Designing an antibody against the FAS1 domain of fasciclin-like arabinogalactan protein 4

The starting design is an antibody Fv that sits on the FAS1 domain of Arabidopsis thaliana fasciclin-like arabinogalactan protein 4, mainly over a short helix and the loop that follows it. Every structure here is computed, and every verdict on binding comes from those models rather than from experiment.

Target: INVTAVLSSFPNLSSFSNLLVSSGIAAELSGRNSLTLLAVPNSQFSSASLDLTRRLPPSALADLLRFHVLLQFLSDSDLRRIPPSGSAVTTLYEASGRTFFGSGSVNVTRDPASGSVTIGSPATKNVTVLKLLETKPPNITVLTVDSLI

Starting design: VH: DVQLQESGPSLVKPSQTLSLTCSVTGDSIEYDGWSWIRKFPGNRLEYMGYVSSDDSTRYNPSLKSRISITRDTSKNQYYLDLNSVTTEDTATYYCANHLLSYWGQGTLVTVSA VL: DIVLTQSPATLSVTPGNSVSLSCRASQSVSNNLHWYQQKSHESPRLLIKYASTLQSGIPSRFSGSGSGTDFTLSINSVETEDFGMYFCQQGLKFPATFGGGTKLEIK

Structure prediction before any mutation:
Amino acid sequence: INVTAVLSSFPNLSSFSNLLVSSGIAAELSGRNSLTLLAVPNSQFSSASLDLTRRLPPSALADLLRFHVLLQFLSDSDLRRIPPSGSAVTTLYEASGRTFFGSGSVNVTRDPASGSVTIGSPATKNVTVLKLLETKPPNITVLTVDSLI
Amino acid sequence: DVQLQESGPSLVKPSQTLSLTCSVTGDSIEYDGWSWIRKFPGNRLEYMGYVSSDDSTRYNPSLKSRISITRDTSKNQYYLDLNSVTTEDTATYYCANHLLSYWGQGTLVTVSA
Amino acid sequence: DIVLTQSPATLSVTPGNSVSLSCRASQSVSNNLHWYQQKSHESPRLLIKYASTLQSGIPSRFSGSGSGTDFTLSINSVETEDFGMYFCQQGLKFPATFGGGTKLEIK
């Protein structure tokens, strides 16, 4: 999957797209056929988040971005079918072997009252899904989120 | 799409080193972690260890310092070396990805004098 | 190491009936418990990941439940291709460990 080509249709994701390229994650994803990106819109990058991305060692930045890549295509209907306890989803970080398995997964939860979707783990803060973006081809989903995980 | 295939000797003598190769097709091994698992007679499965995308390794303490897992990304292969084997190392050996969602078909290795 | 105890060791069932297989952990594994099927002369096949998430391509008659120390794999309306060995596996604490298995056989 060429994630920079996919994200080029969404100029408000340019900072996130640039991070994927500079970290080497965009090249890493070219061999994947199915995934969900958790993209942070330019308007959701706080000054603290931008500072963090500049200060992190390259390997730590890459690992942070690997947390934003879910190794499962999640459709709108998949998000609506999330059970109340949530659904565990494997990330690119978990698959890399850079951590013991289970430590790099995230839990996707859906509030039954509001329909709001949150994504997080015990080791990270939760982020809220803002929007599901339709992409072509249908083997990738882009979910915008309100902050870096 | 992704396929894993174990290869190596089916018979190894005690005190020798058991060496196996896992050949991966359909995707590059460069960015993922890769594991070895074995199944003893009697259906007991043992997780042996893995090599990560940065070449770091983690091994089951039960194998102490006898085990080595390495990879060669240019050949798209990764390897198991198990030193100083005994008859208790007789098992079917499987390669698998770190997530244990893709497995090879397994290869039986018998350790016998 | 975390010990996983599966029961029963053997389960005889007539096709069309439903069954449940138990896996108990010696200490909490949270939801980091996975289920595999292994038929004769085949490699293990992942069925359920993270206690309850069905792996892509696995029939919906398979389901998983539980958390902490007690886990269940359920098969609704067992089919003839379902006979074989079933293993649970925990991944919370290294090294990963597997249960001793449950053999599902025709009654």
């Amino acid at each position: 999957i060429n994630v920079t080509a996919v994200l080029s249709s969404f100029p408000n994701l340019s900072s996130f797209s640039n991070l994927l390229v500079s970290s080497g994650i965009a090249a890493e994803l070219s061999g994947r056929n199915s995934l969900t990106l958790l993209a942070v819109p330019n308007s959701q990058f706080s000054s603290a988040s931008l500072d963090l991305t500049r200060r992190l060692p390259p390997s730590a930045l890459a690992d942070l971005l690997r947390f934003h890549v879910l190794l499962q295509f999640l459709s709108d209907s998949d998000l609506r079918r999330i059970p109340p306890s949530g659904s565990a989803v494997t990330t690119l970080y978990e698959a890399s072997g850079r951590t013991f398995f289970g430590s790099g997964s995230v839990n996707v939860t859906r509030d039954p009252a509001s329909g709001s979707v949150t994504i997080g783990s015990p080791a990270t803060k939760n982020v809220t899904v803002l929007k599901l973006l339709e992409t072509k081809p249908p083997n990738i989903t882009v979910l915008t989120v309100d902050s870096l995980i | 799409d992704v396929q894993l295939q174990e290869s190596g000797p089916s018979l190894v003598k005690p005190s020798q080193t058991l060496s196996l190769t896992c050949s991966v097709t359909g995707d590059s091994i460069e960015y993922d972690g890769w594991s070895w698992i074995r199944k003893f007679p009697g259906n007991r499965l043992e997780y042996m260890g893995y090599v990560s995308s940065d070449d770091s390794t983690r091994y089951n303490p039960s194998l102490k310092s006898r085990i080595s897992i390495t990879r060669d990304t240019s050949k798209n292969q990764y390897y198991l070396d198990l030193n100083s084997v005994t008859t208790e190392d007789t098992a079917t050996y499987y390669c698998a990805n770190h997530l244990l969602s893709y497995w090879g078909q397994g290869t039986l290795v018998t350790v016998s004098a | 190491d975390i010990v996983l105890t599966q029961s029963p060791a053997t389960l005889s069932v007539t096709p069309g009936n439903s069954v449940s297989l138990s896996c108990r952990a010696s200490q909490s594994v949270s939801n980091n418990l996975h289920w595999y099927q292994q038929k004769s002369h085949e490699s293990p096949r992942l069925l359920i990941k993270y206690a309850s998430t069905l792996q892509s391509g696995i029939p919906s008659r398979f389901s998983g439940s539980g958390s902490g120390t007690d886990f269940t794999l359920s098969i609704n309306s067992v089919e003839t291709e379902d006979f074989g060995m079933y293993f649970c596996q925990q991944g919370l604490k290294f090294p990963a460990t597997f249960g001793g298995g449950t053999k599902l056989e025709i009654k």

Numbering is sequential along each chain. The heavy-chain CDRs gather around target residues Glu94 to Phe101 and also reach Glu28 and Arg32, while light-chain Tyr50 lies against target Ala88, Gly102 and Ser105. Each variant is made from and compared with the baseline, the best design so far.

Heavy-chain Leu99 in CDR-H3 packs against target Thr90, Glu94 and Ala95, and light-chain Asn32 in CDR-L1 grazes target Phe101 and Gly102. What do heavy-chain L99W and light-chain N32M do together?

Result: Predicted binding is weaker. Trp99 reaches target Leu71 but leaves Glu94, Met32 rests on Gly102, and heavy-chain Tyr50 loses target Gly97. The bulky indole may displace its neighbours, though either edit could be responsible.

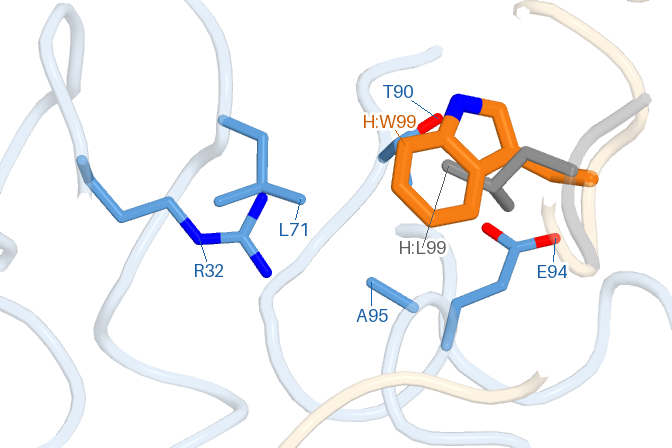
Heavy-chain L99W near target Leu71, Thr90, Glu94 and Ala95, with the old side chain gray, the new one orange and target residues blue. Here and below, any dashes link polar atoms that lie close in one sampled model; some don't hold up in repeat predictions, and the text doesn't count them.

Heavy-chain Tyr31 in CDR-H1 lies against Glu28 on a target helix, and light-chain Leu92 in CDR-L3 brushes target Phe100. How does a variant with heavy-chain Y31R and light-chain L92V fare?

Result: It ranks far worse. The model cannot place it reliably, so there are no new contacts to read, and this pair alone cannot separate the two edits.

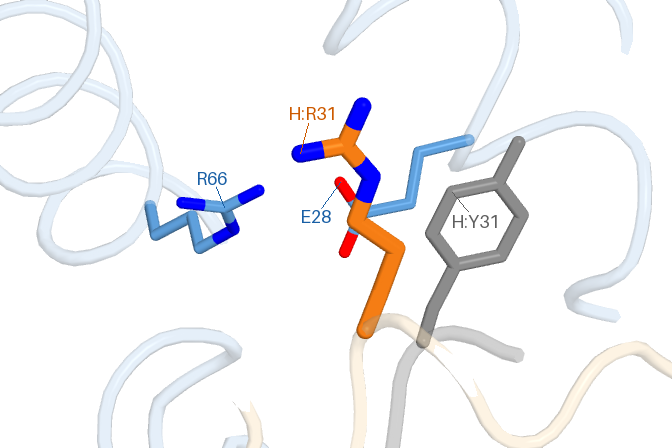
Heavy-chain Y31R with target Glu28 and Arg66.

Heavy-chain L99I keeps the size of the leucine that touches target Thr90, Glu94 and Ala95, but moves its branch nearer the backbone. Does that matter?

Result: The edit is predicted to be neutral and is not kept. Ile99 touches target Glu94 and Phe101, and light-chain Thr53 gains a hydrogen bond to the target Ala88 backbone. Heavy-chain His98 and light-chain Ala96 lose Phe101, so gains and losses may cancel.

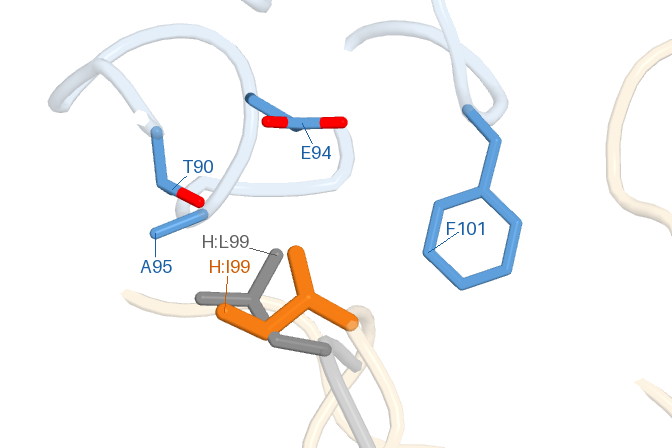
Heavy-chain L99I with target Thr90, Glu94, Ala95 and Phe101.

Heavy-chain Asp32 in CDR-H1 forms a salt bridge with target Arg32, while light-chain Asn32 only skims target Gly102 and Phe101. What if both become aromatic, through heavy-chain D32Y and light-chain N32F?

Result: The ranking hardly moves, and the baseline stands. Tyr32 hydrogen-bonds to target Arg32 and packs against target Leu92 and Ala95. Phe32 settles on Gly102, which light-chain Tyr50 loses. The new packing plausibly offsets the missing salt bridge.

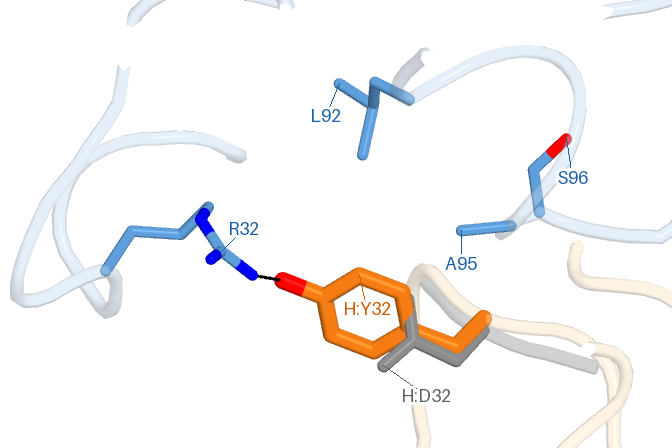
Heavy-chain D32Y with target Arg32, Leu92, Ala95 and Ser96.

What happens with heavy-chain Y31R alone, which replaces the ring lying on target Glu28 with a positive side chain?

Result: The model predicts a large loss and finds no trustworthy pose. This edit is therefore enough to account for the earlier outcome with light-chain L92V. Arginine might seem a natural partner for glutamate, and the contacts do not explain the loss. Repulsion from nearby target Arg66 is one possibility.

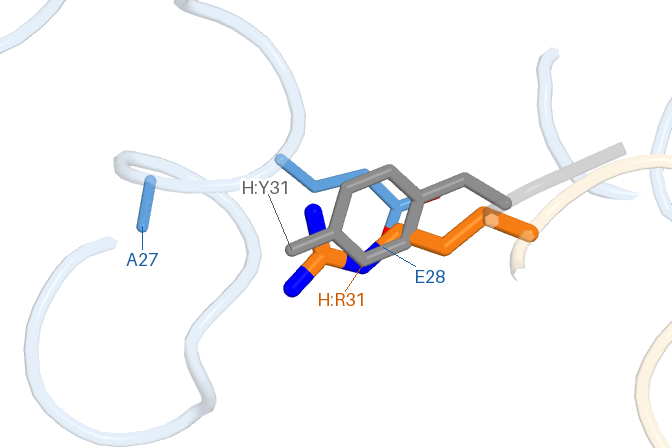
Heavy-chain Y31R with target Ala27 and Glu28.

Light-chain Lys49, a framework residue just before CDR-L2, makes only slight contact with target Gln72. How does light-chain K49R fare alongside heavy-chain L99I, which again replaces the leucine on target Thr90, Glu94 and Ala95?

Result: Predicted binding is stronger, and both edits enter the baseline. Arg49 forms a salt bridge with target Glu94 and a hydrogen bond with Thr90, and Ile99 packs against both. Light-chain Tyr50 adds packing on Glu94, light-chain Thr53 bonds to the target Ala88 backbone, and heavy-chain Asp27 meets target Gly31. Since L99I alone is neutral, the gain probably comes from arginine's broad, hydrogen-bonding guanidinium group, perhaps with help from the isoleucine.

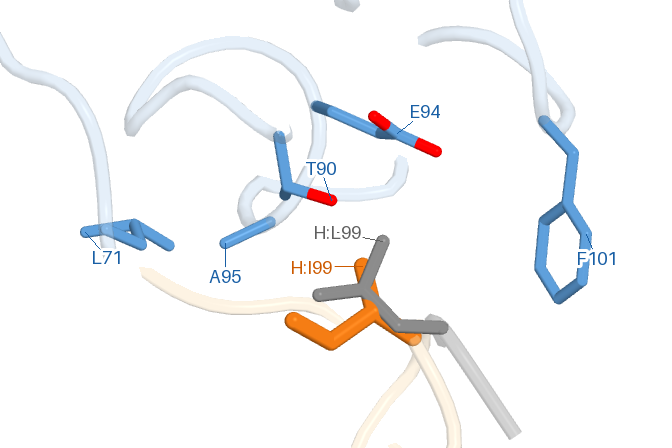
Heavy-chain L99I with target Leu71, Thr90, Glu94, Ala95 and Phe101.

Heavy-chain Asp54 in CDR-H2, which starts out in a salt bridge with target Arg98, touches it only lightly in this baseline. Light-chain Gln55 in CDR-L2 grazes target Gln72. What follows from heavy-chain D54M with light-chain Q55T?

Result: The variant is much less likely to bind, by the model, and has no dependable pose. Such faint contacts do not explain this. Removing a negative charge near Arg98 may matter, but neither edit is tested alone.

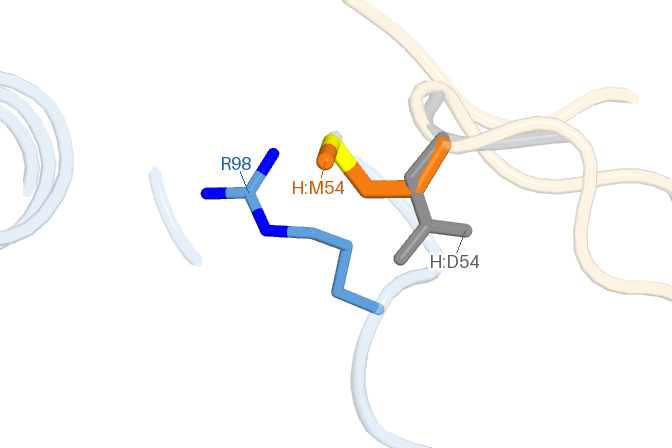
Heavy-chain D54M near target Arg98, with the variant laid onto the baseline's pose.

Heavy-chain Y31F removes the hydroxyl from the ring resting on target Glu28. What is the effect?

Result: Predicted binding is essentially unchanged, so tyrosine stays. Phe31 still packs against Glu28, suggesting that the hydroxyl contributes little.

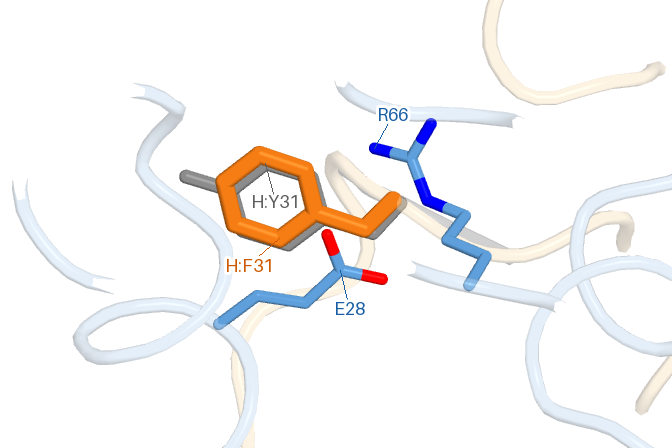
Heavy-chain Y31F with target Glu28 and Arg66.

Light-chain Arg49 bonds to target Thr90 and Glu94, and light-chain Leu92 sits at the edge of target Phe100. How do light-chain R49W and L92M compare with the baseline?

Result: The pair is predicted to be deleterious. Trp49 packs against Thr90, but the salt bridge and hydrogen bond vanish, as does the packing of light-chain Tyr50 on Glu94. Met92 remains peripheral, so the lost polar contacts are the likelier cause.

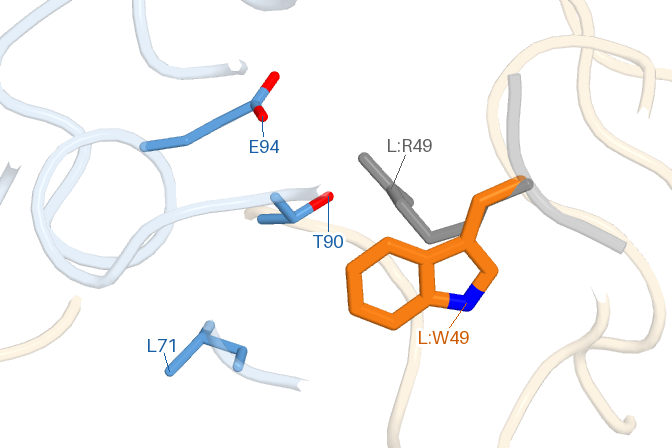
Light-chain R49W with target Leu71, Thr90 and Glu94.

Heavy-chain Gly33 in CDR-H1 makes backbone-to-backbone hydrogen bonds with target Ala95 and Ser96, and heavy-chain Arg58 in CDR-H2 brushes target Phe100. What do heavy-chain G33R and R58I do?

Result: This variant ranks far worse, with no reliable placement. Where backbones approach so closely, there may be no room for an arginine, although R58I could also contribute.

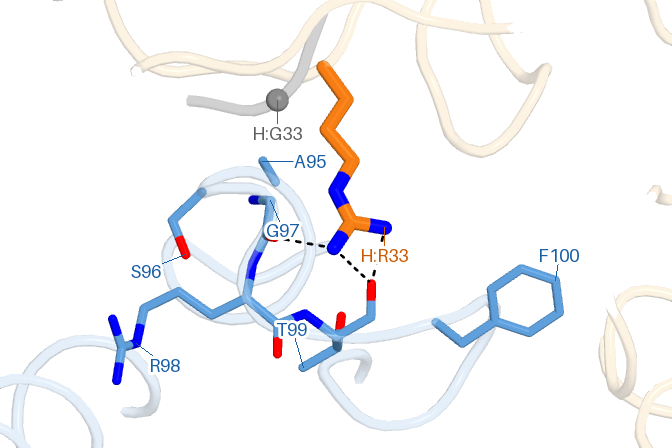
Heavy-chain G33R beside the target stretch from Ala95 to Phe100.

Heavy-chain G33M puts an uncharged, flexible side chain on the same glycine, which pairs with the backbone of target Ala95 and Ser96. How does it fare alone?

Result: A large predicted loss follows, again without a credible pose. Both substitutions at this position point to crowding more than charge, and glycine may also allow a backbone shape that the pairing needs.

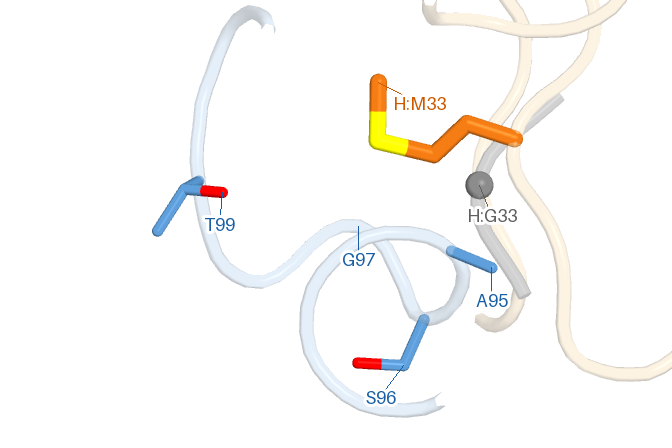
Heavy-chain G33M with target Ala95, Ser96, Gly97 and Thr99.

Light-chain Tyr50 in CDR-L2 packs against target Ala88, Glu94, Gly102 and Ser105, and hydrogen-bonds to Glu94 and the Gly102 backbone. Light-chain Asn32 lightly touches target Phe101 and Gly102. What comes of light-chain Y50I with N32F?

Result: Predicted binding weakens. Ile50 keeps Ala88 and Gly102 but loses the hydrogen bonds, while Phe32 covers Gly102 and Ser103. Light-chain Arg49 gains a bond to target Ser105 and light-chain Thr53 packs on Ala88, but heavy-chain Asp27 leaves target Gly31. N32F appears earlier in a neutral pair, so losing tyrosine's ring and hydroxyl is the more probable cause.

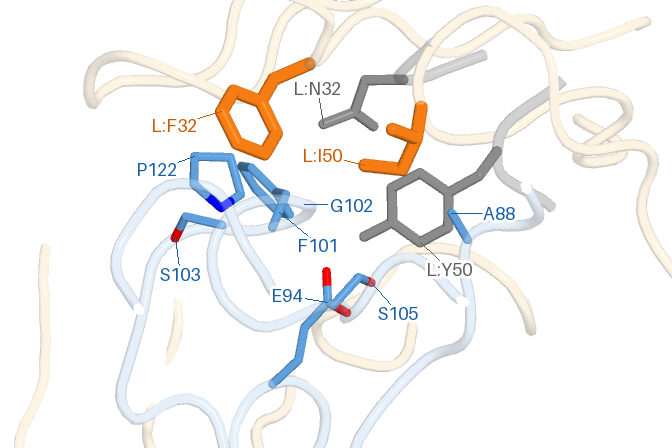
Light-chain Y50I and N32F with target Ala88, Glu94, Phe101, Gly102, Ser103 and Ser105.

Heavy-chain Y31N swaps the ring against target Glu28 for a small amide. How does the ranking respond?

Result: It stays about level, and the edit is not adopted. Asn31 still touches Glu28, though heavy-chain Ser53 loses its packing on target Ser96. An aromatic ring seems unnecessary here, which suggests that the trouble with arginine lies in its charge or length.

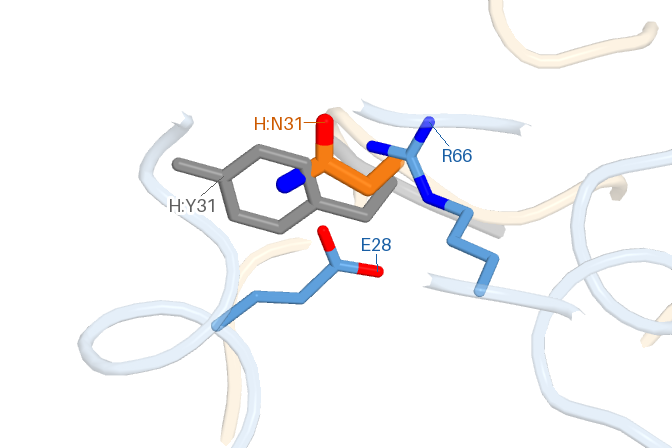
Heavy-chain Y31N with target Glu28 and Arg66.

Heavy-chain Ser52 in CDR-H2 rests against Gly97 in the target loop. What does heavy-chain S52P do?

Result: The edit is predicted to be beneficial and joins the baseline. Pro52 packs against both Gly97 and Arg98. Heavy-chain Ser53 gives up its packing and side-chain hydrogen bond to target Ser96 but keeps the backbone pairing. Proline's ring probably adds close contact and may stiffen CDR-H2 in a suitable shape.

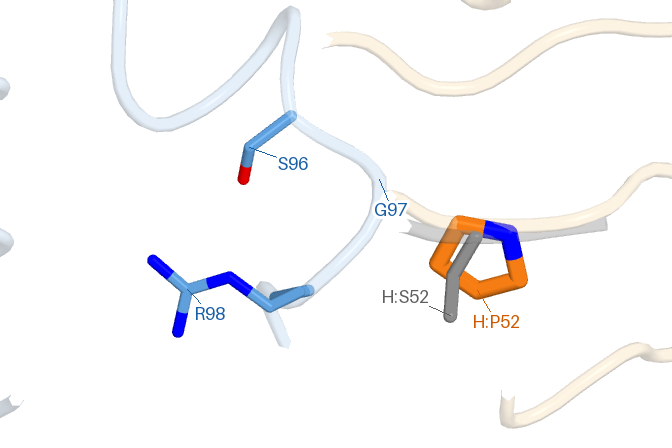
Heavy-chain S52P with target Ser96, Gly97 and Arg98.

The best design overall carries heavy-chain S52P and L99I and light-chain K49R. It ranks far better than the start, and its interface is modelled with confidence.

Final design: VH: DVQLQESGPSLVKPSQTLSLTCSVTGDSIEYDGWSWIRKFPGNRLEYMGYVPSDDSTRYNPSLKSRISITRDTSKNQYYLDLNSVTTEDTATYYCANHILSYWGQGTLVTVSA VL: DIVLTQSPATLSVTPGNSVSLSCRASQSVSNNLHWYQQKSHESPRLLIRYASTLQSGIPSRFSGSGSGTDFTLSINSVETEDFGMYFCQQGLKFPATFGGGTKLEIK

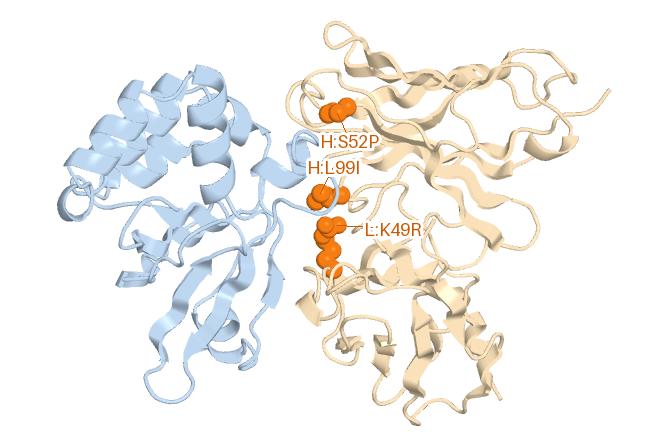
The whole final complex, with the target pale blue, the binder pale orange and side chains that differ from the start as orange spheres.

The predictions favor a binder that fits closely along target Glu94 to Gly102. At target Thr90 and Glu94, they favor arginine at light-chain 49 and tyrosine at light-chain 50 for polar bonds, with a medium aliphatic side chain at heavy-chain 99, where isoleucine accompanies the arginine. Along target Ala95 to Arg98, they favor glycine at heavy-chain 33 for backbone pairing and proline at heavy-chain 52 for packing. Heavy-chain 31 accepts tyrosine, phenylalanine or asparagine.

The clearest things to avoid, by the model, are arginine at heavy-chain 31 and a long side chain at heavy-chain 33. On the weaker evidence of paired edits, the predictions also favor keeping heavy-chain Asp54 near target Arg98, avoiding tryptophan at heavy-chain 99, and not trading the polar groups around target Glu94 for hydrophobic ones.